# Fitting a minibinder to a phage envelope protein

The surface in question belongs to a bacterial protein described as a phage envelope protein. It is a patchwork of helices, strands and loops, with aromatic and greasy side chains alongside polar and charged ones. Covering it is the job of a 67-residue minibinder with three helices.

The target sequence: MFTLSDINTAHGKVKTGADFPQYVQDLISLGVLSYEVFVADGHTTYFGAKSYTVADSAKHTALTIAGRYASDDFVTALKAHQRGDTDYPRFLSDCANSGVHKWVMDLQKLTCSYYDIGGNEVWTERIAEGDR

The starting binder: NIIKEIRKKLKRLIKEFKKSPVAFMFYHPALRYLLRDLASKAKTPEERREAEKEFRELVEEVIEELQ

Predicted complex (target, then binder):
């Protein structure tokens, strides 16, 4: 079963953004099926087979998540971040203000799905498979 | 100029993903948009290939600078 140390080792191999496809493959090889990122504090939970989980610690002080999902605000923020117009802390703040609680990277389907505080899937998209 | 602006954005992106693996997933879309900026005036397939080569070289230079 994989550990946070195994995951940290895989991340330590990343030298550039071009290494993202390899990072994904390394996580898959470790047995990671998916992971969730929580907007409020940035912590991540990794999921494996047979309900195995390991959680990484909070990465920042808590953000307050808006109680109502604002679709136009979220989509605008997501596209701006995907264009590189905002940094990651700004994207997290925009997610919080638009009511997004977490997102889930599914490494088998290669999708990223976003959820509000009620657990509703409010947006999903396919992840690019890197350069090939 | 456009090269200087792209270099500045690349430095920010590369530093950011090293700090947070989960932010790393947004790196690929941002690279595509920066390449589109660099290649905005390419009108032929050959000019496009030259812009892509220039972009790859720029990324490599920034990575080496930040090591």
């Amino acid at each position: 079963m994989f550990t946070l140390s195994d995951i940290n080792t895989a991340h330590g191999k990343v030298k550039t953004g071009a290494d993202f496809p390899q990072y994904v493959q390394d996580l898959i090889s470790l047995g990671v099926l998916s992971y969730e990122v929580f907007v409020a504090d940035g912590h991540t939970t990794y999921f494996g087979a047979k309900s195995y989980t390991v959680a990484d610690s909070a990465k920042h002080t808590a953000l307050t998540i808006a109680g109502r999902y604002a679709s136009d605000d979220f989509v605008t923020a997501l596209k701006a971040h995907q264009r590189g117009d905002t940094d990651y802390p700004r994207f997290l703040s925009d997610c919080a203000n638009s009511g997004v609680h977490k997102w889930v990277m599914d490494l088998q389907k290669l999708t990223c799905s976003y959820y509000d505080i009620g657990g509703n899937e409010v947006w999903t998209e396919r992840i690019a498979e890197g350069d090939r | 100029n456009i090269i200087k602006e792209i270099r500045k954005k690349l430095k920010r992106l590369i530093k950011e993903f090293k700090k947070s693996p989960v932010a790393f997933m947004f790196y690929h879309p941002a690279l595509r948009y920066l390449l589109r900026d660099l290649a905005s005036k390419a009108k032929t397939p050959e000019e496009r290939r030259e812009a892509e080569k220039e972009f790859r070289e720029l990324v490599e230079e920034v990575i080496e600078e930040l090591q």

Each round mutates the template, meaning the best design so far, and compares the result with it. All structures, and all verdicts on whether binding rises, falls or holds, come from computation rather than experiment. At the outset, the binder has no reliable modelled position on the target.

## 1. Is predicted binding worse or better with Arg12 to Tyr and Ile63 to Leu?

Worse. The pair trades a positive charge in the binder's first helix for an aromatic ring and reshapes a greasy side chain in the third. Neither design docks convincingly, so contacts cannot explain the drop, and neither mutation can be blamed individually.

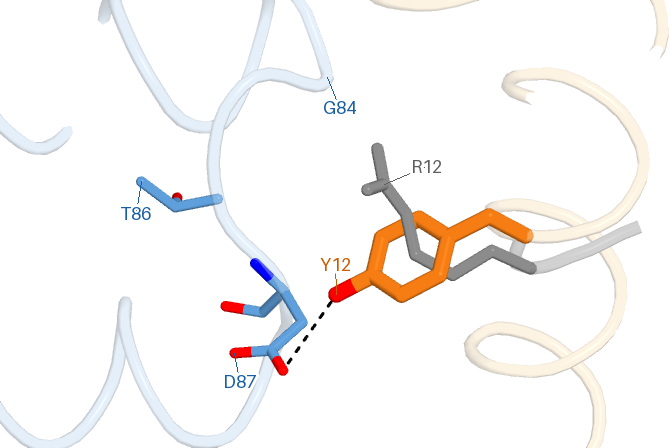
Arg12 to Tyr near the target's Gly84, Thr86 and Asp87, with the old side chain in gray, the new one in orange and target residues in blue. These views use one predicted model apiece and draw its polar contacts as dashes; a bond that most other predictions lack is treated as absent in the text.

## 2. Would Tyr27 to Glu tighten or loosen the modelled grip?

Loosen it. An aromatic ring in the binder's second helix gives way to a smaller, negatively charged group. Losing greasy surface may be the cost, but without a trustworthy pose on either side of the change, that is a guess.

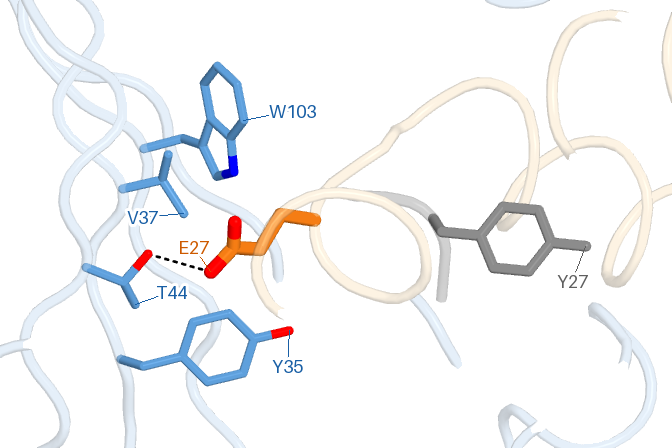
Tyr27 to Glu, with the old binder laid onto the new pose, beside the target's Tyr35, Val37, Thr44 and Trp103.

## 3. What happens to predicted binding if we go with Tyr33 to Arg?

It gets weaker. Further along the second helix, a ring is replaced by a long, positive side chain. The binder's placement remains uncertain, so no particular contact accounts for the loss.

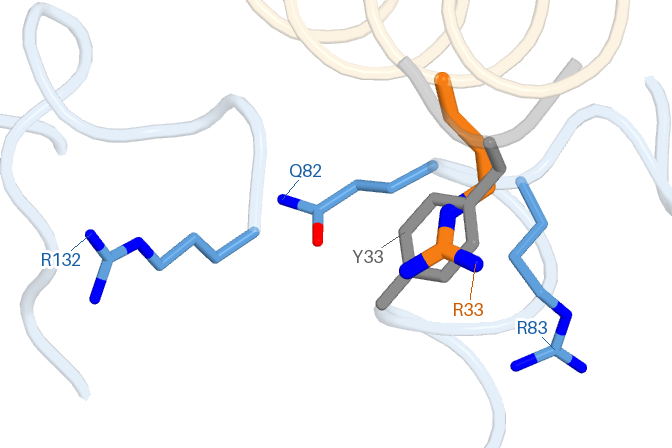
Tyr33 to Arg with the target's Gln82, Arg83 and Arg132.

## 4. Would Glu16 to Lys be expected to mature affinity?

No, it is predicted to erode affinity. This reverses a charge in the first helix, and again there is no dependable interface from which to read a reason. The starting binder remains the template.

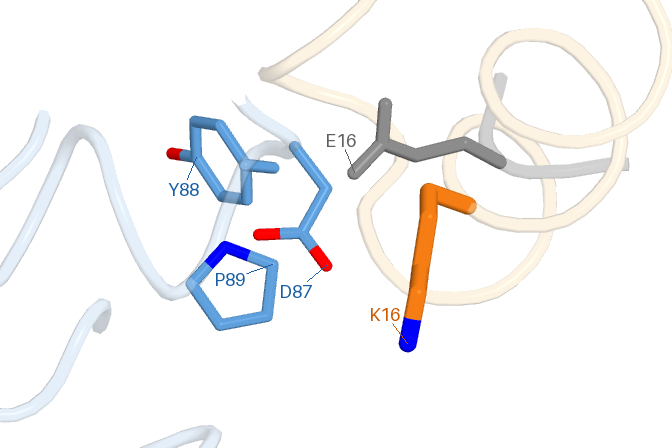
Glu16 to Lys with the target's Asp87, Tyr88 and Pro89.

## 5. Is computed binding worse or better with Pro21 to Met?

Neither; it is about unchanged. In the loop after the binder's first helix, the proline had no reliable placement, whereas the flexible methionine rests against the target's Ile7, Asn8 and His11. Those contacts bring no clear benefit, so Pro21 stays.

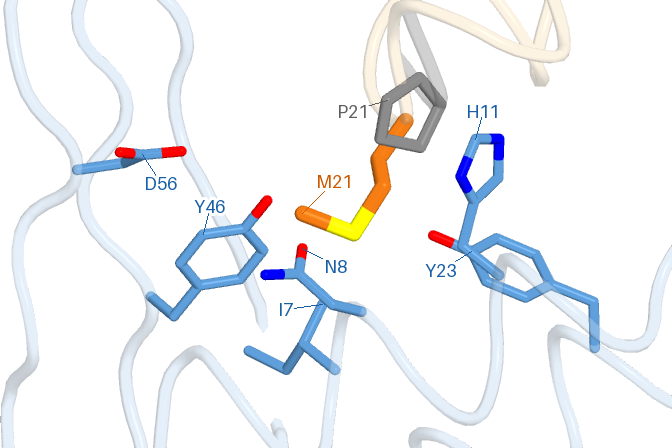
Pro21 to Met among target residues including Ile7, Asn8 and His11.

## 6. Would Met25 to Pro tighten or loosen the predicted grip?

Tighten it, by a large margin. Where the methionine version had no settled pose, Pro25 nestles against the target's Met105, Cys112 and Ile127.

A compact, nonpolar ring suits that greasy patch. Proline also restricts the backbone and is often comfortable near the beginning of a helix, as it is here in the second, so it may help shape the binder for docking. This design becomes the template.

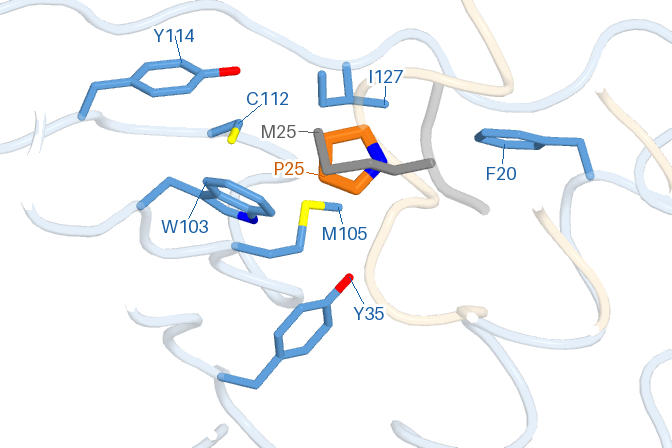
Met25 to Pro among target residues including Met105, Cys112 and Ile127.

## 7. What happens to modelled binding if we go with His28 to Tyr?

Nothing really; it is roughly unchanged. In the second helix, His28 leans on the target's Ala128, while the larger tyrosine reaches the target's Pro21 and Ile127 instead.

Elsewhere, the binder's Phe24 picks up target Tyr88, but its Pro25 leaves Met105 and its Arg32 loses a salt bridge to Asp131. The gains and losses appear to cancel, and the template keeps its histidine.

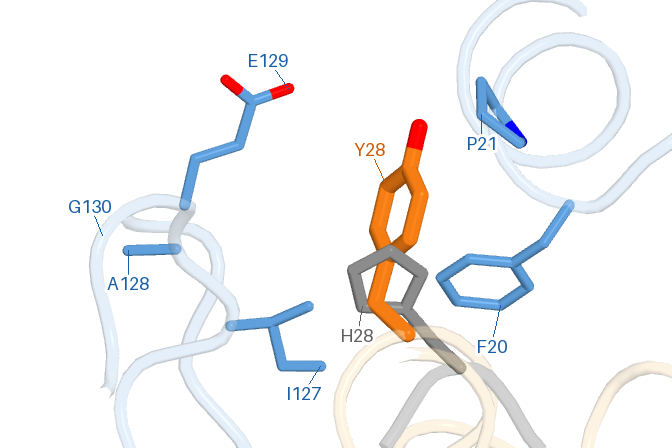
His28 to Tyr near the target's Pro21, Ile127 and Ala128.

## 8. Would Ala30 to Glu be expected to mature affinity?

No, predicted affinity falls sharply. Ala30, in the second helix, forms a backbone-to-backbone hydrogen bond with the target's Gln82. With glutamate there, the binder no longer docks reliably. One plausible reading is that a negative charge is hard to accommodate so close to the target's backbone.

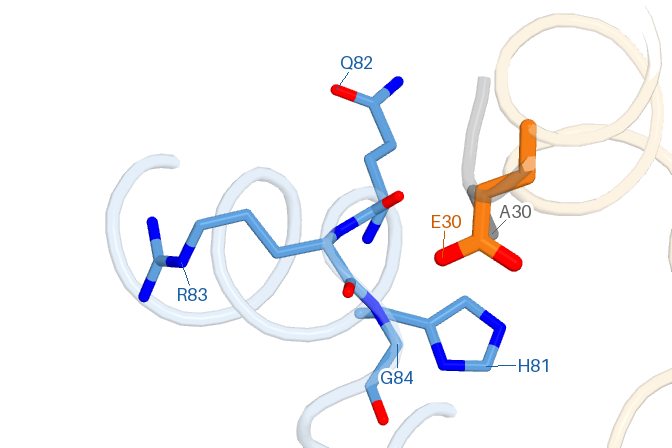
Ala30 to Glu beside the target's His81, Gln82, Arg83 and Gly84.

## 9. Is predicted binding worse or better with His28 to Tyr and Ala30 to Gln?

Better. Where His28 touched only the target's Ala128, Tyr28 spreads across Asp19, Phe20, Pro21, Ile127 and Ala128 and hydrogen bonds to the Asp19 backbone. Gln30 trades alanine's backbone bond with target Gln82 for hydrogen bonds to the backbone and side chain of His81, and lies against Gln82 and Gly84.

The binder's third helix also gains contact with target Gly17 and Ala18, although the salt bridges from binder Lys9 and Arg32 disappear.

Tyrosine alone made little difference, so the gain seems to need glutamine, by itself or in partnership. Glutamine is about glutamate's size but is neutral and can donate hydrogen bonds, which may explain their different fates. Both mutations enter the template.

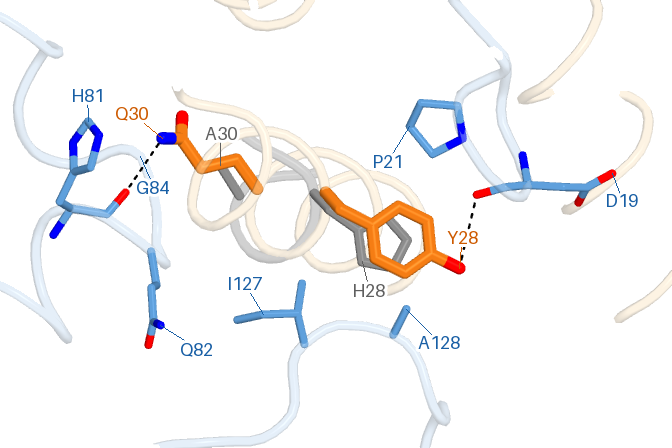
His28 to Tyr and Ala30 to Gln, with target residues including Asp19, Pro21, His81, Gln82 and Ile127.

## 10. Would Tyr33 to Phe tighten or loosen the computed grip?

Neither, likely. Both rings lie against the target's Arg83, so the tyrosine hydroxyl appears dispensable. Nearby, the binder's Tyr28 gains target Glu129 while its Pro29 lets go of Ile127. The template keeps Tyr33.

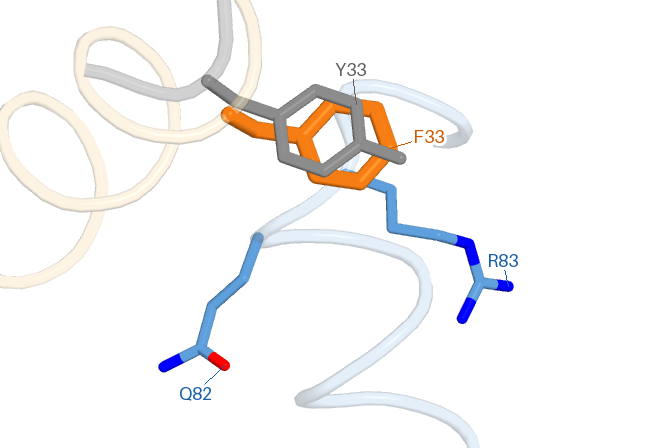
Tyr33 to Phe beside the target's Gln82 and Arg83.

## 11. What happens to predicted binding if we go with Tyr33 to Asp?

It gets weaker. An acid might seem a natural partner for the target's Arg83, but the short aspartate makes no lasting contact where tyrosine did. The binder's Phe24, Tyr27 and Pro29 also lose some packing.

With phenylalanine tolerated and both arginine and aspartate faring worse, this position seems to prefer a ring to a charge of either sign.

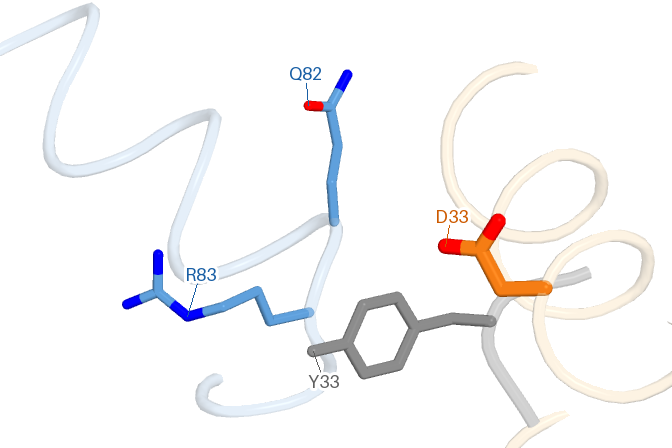
Tyr33 to Asp beside the target's Gln82 and Arg83.

## 12. Would Arg32 to Lys be expected to mature affinity?

Yes, it is predicted to. Neither side chain holds a steady contact with the target from this spot in the second helix, so any effect is probably indirect.

The binder's Lys9 regains its salt bridge to target Asp85 and touches Gly84, and its Val22 meets Tyr46. Meanwhile, binder Ser20 and Tyr27 lose contact with Tyr88 and Thr16, respectively. Why lysine causes this is unclear, but it joins the template.

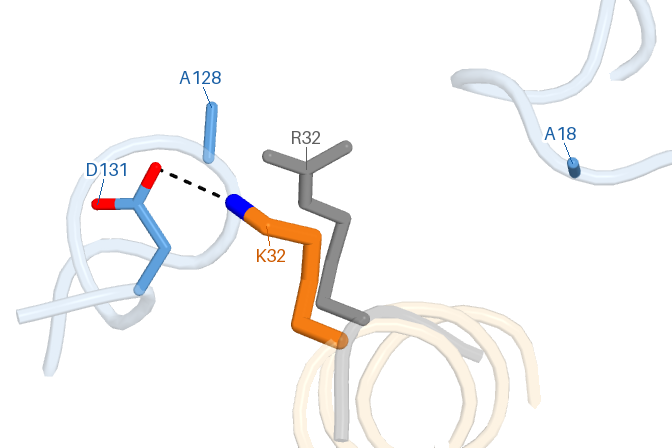
Arg32 to Lys with the target's Ala18, Ala128 and Asp131.

## 13. Is modelled binding worse or better with Phe24 to Ile?

Worse. At the start of the second helix, Phe24 spans the target's Phe20, Pro21, Tyr23, Val24, Met105 and Ile127. Isoleucine adds Tyr35 but gives up Pro21, Met105 and Ile127, and the binder's Lys9 loses its salt bridge.

Both side chains are hydrophobic, so shape is the likely difference: the broad ring bridges a pocket that the shorter, branched chain only partly fills.

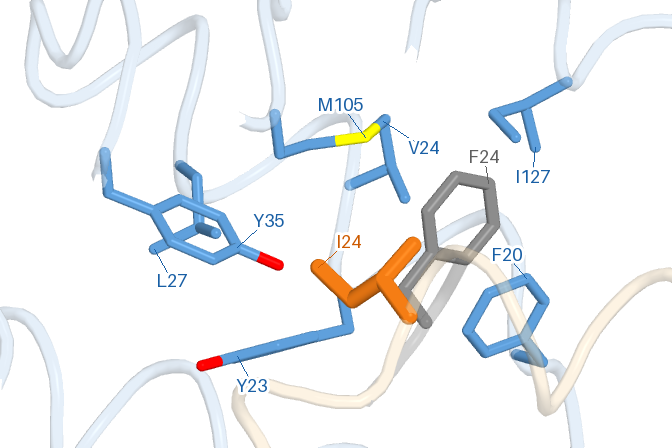
Phe24 to Ile among target residues including Phe20, Tyr23, Val24, Tyr35, Met105 and Ile127.

## 14. Would Ser20 to His tighten or loosen the predicted grip?

Neither, likely. From the binder's loop, serine only grazes the target's Tyr88, while histidine makes fuller contact. Binder Tyr27 also recovers Thr16, but the links from Lys9 to Asp85 and from Val22 to Tyr46 go. The exchange looks roughly even, and Ser20 stays.

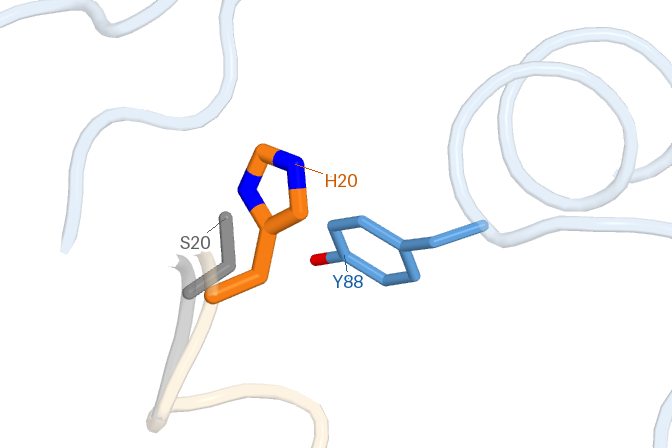
Ser20 to His beside the target's Tyr88.

## 15. What happens to computed binding if we go with Ala23 to Asn?

It improves. Both residues sit in the loop just before the second helix and touch the target's Tyr88. The only added contact is between binder Tyr28 and target Pro21, which does little to explain the gain.

Asparagine often caps the beginning of a helix, so it may steady the binder itself. This design becomes the template.

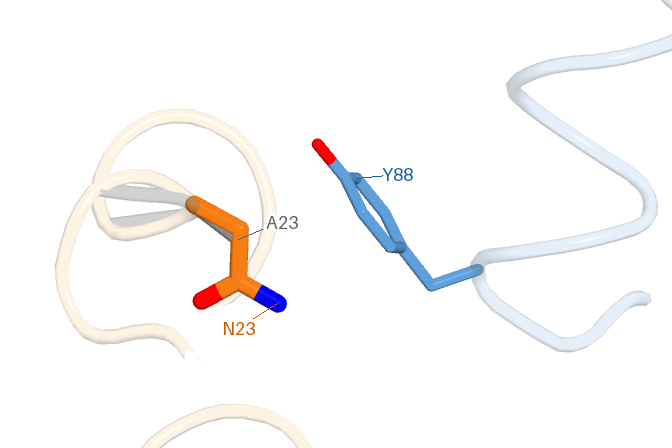
Ala23 to Asn beside the target's Tyr88.

## 16. Would Leu31 to Glu be expected to mature affinity?

No, predicted affinity drops a long way. Leu31, in the second helix, rests on the target's Ala18. Glutamate instead touches Thr16 and Gly17 and hydrogen bonds to the backbone of Gly17 and Ala18.

The pose shifts, however, and the binder's Lys9 loses its hold on Arg83, Gly84 and Asp85. The new bonds probably cannot repay that loss and the cost of putting a charge in a greasy spot.

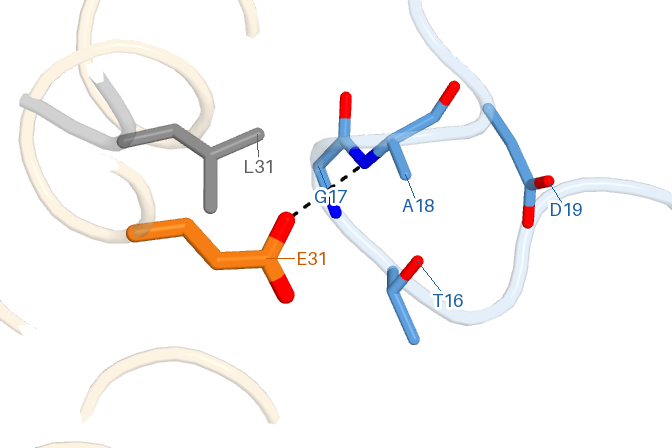
Leu31 to Glu beside the target's Thr16, Gly17, Ala18 and Asp19.

## 17. Is predicted binding worse or better with Val22 to Asp?

Much worse. From the binder's loop, Val22 fits against the target's Tyr35, Val37 and Tyr46, with a backbone hydrogen bond to Tyr35. Aspartate keeps that bond and adds others to His11 and Tyr46, but loses Val37. The first helix also sheds contacts with the target's Thr16, Pro21 and Arg83.

Stripping water from a charge in this largely nonpolar niche probably costs more than the hydrogen bonds return.

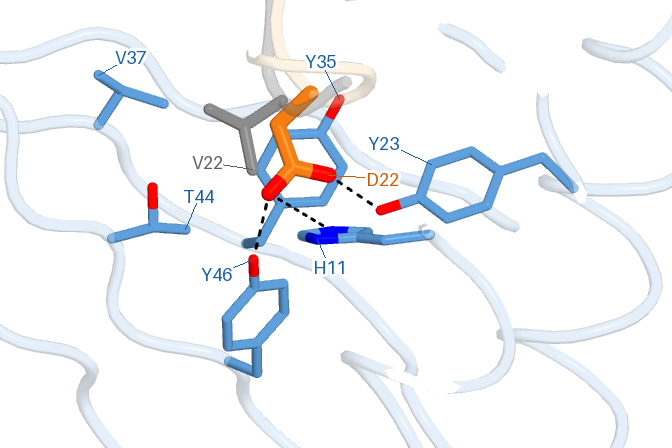
Val22 to Asp among target residues including His11, Tyr35, Val37 and Tyr46.

## What this target wants from a binder

The best design comes from round 15 and carries Ala23 to Asn, Met25 to Pro, His28 to Tyr, Ala30 to Gln and Arg32 to Lys. It docks with confidence, and its predicted binding is far better than the starting binder's.

Its sequence: NIIKEIRKKLKRLIKEFKKSPVNFPFYYPQLKYLLRDLASKAKTPEERREAEKEFRELVEEVIEELQ

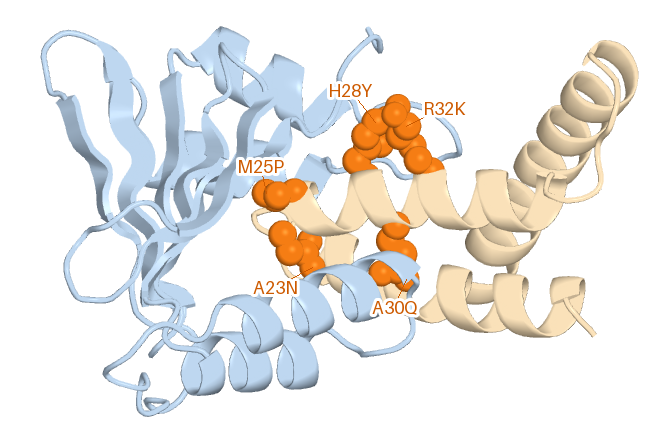
The whole final complex, with the target in pale blue, the binder in pale orange and side chains that differ from the start as orange spheres.

The predictions favor a hydrophobic core built from the binder's loop and second helix. That means a nonpolar residue at 22 against the target's strands, a broad ring at 24, proline at 25 on the Met105 and Ile127 patch, and leucine at 31 on Ala18. The binder's Phe26, never varied, sits among the target's Tyr88, Phe91, Trp103 and Tyr114.

Around that core, they favor Tyr28 paired with a neutral, hydrogen-bonding Gln30 at target His81, and an aromatic ring at 33 against Arg83. Asn23 and Lys32 seem to help indirectly. The outer helices complete the modelled interface, with salt bridges from binder Lys9 to target Asp85 and from binder Arg56 to target Asp19.

The predictions argue against shrinking Phe24 to isoleucine, placing a charge at 33, and above all putting acids at binder positions 22, 30 or 31, where even new hydrogen bonds may not make up for disturbed packing.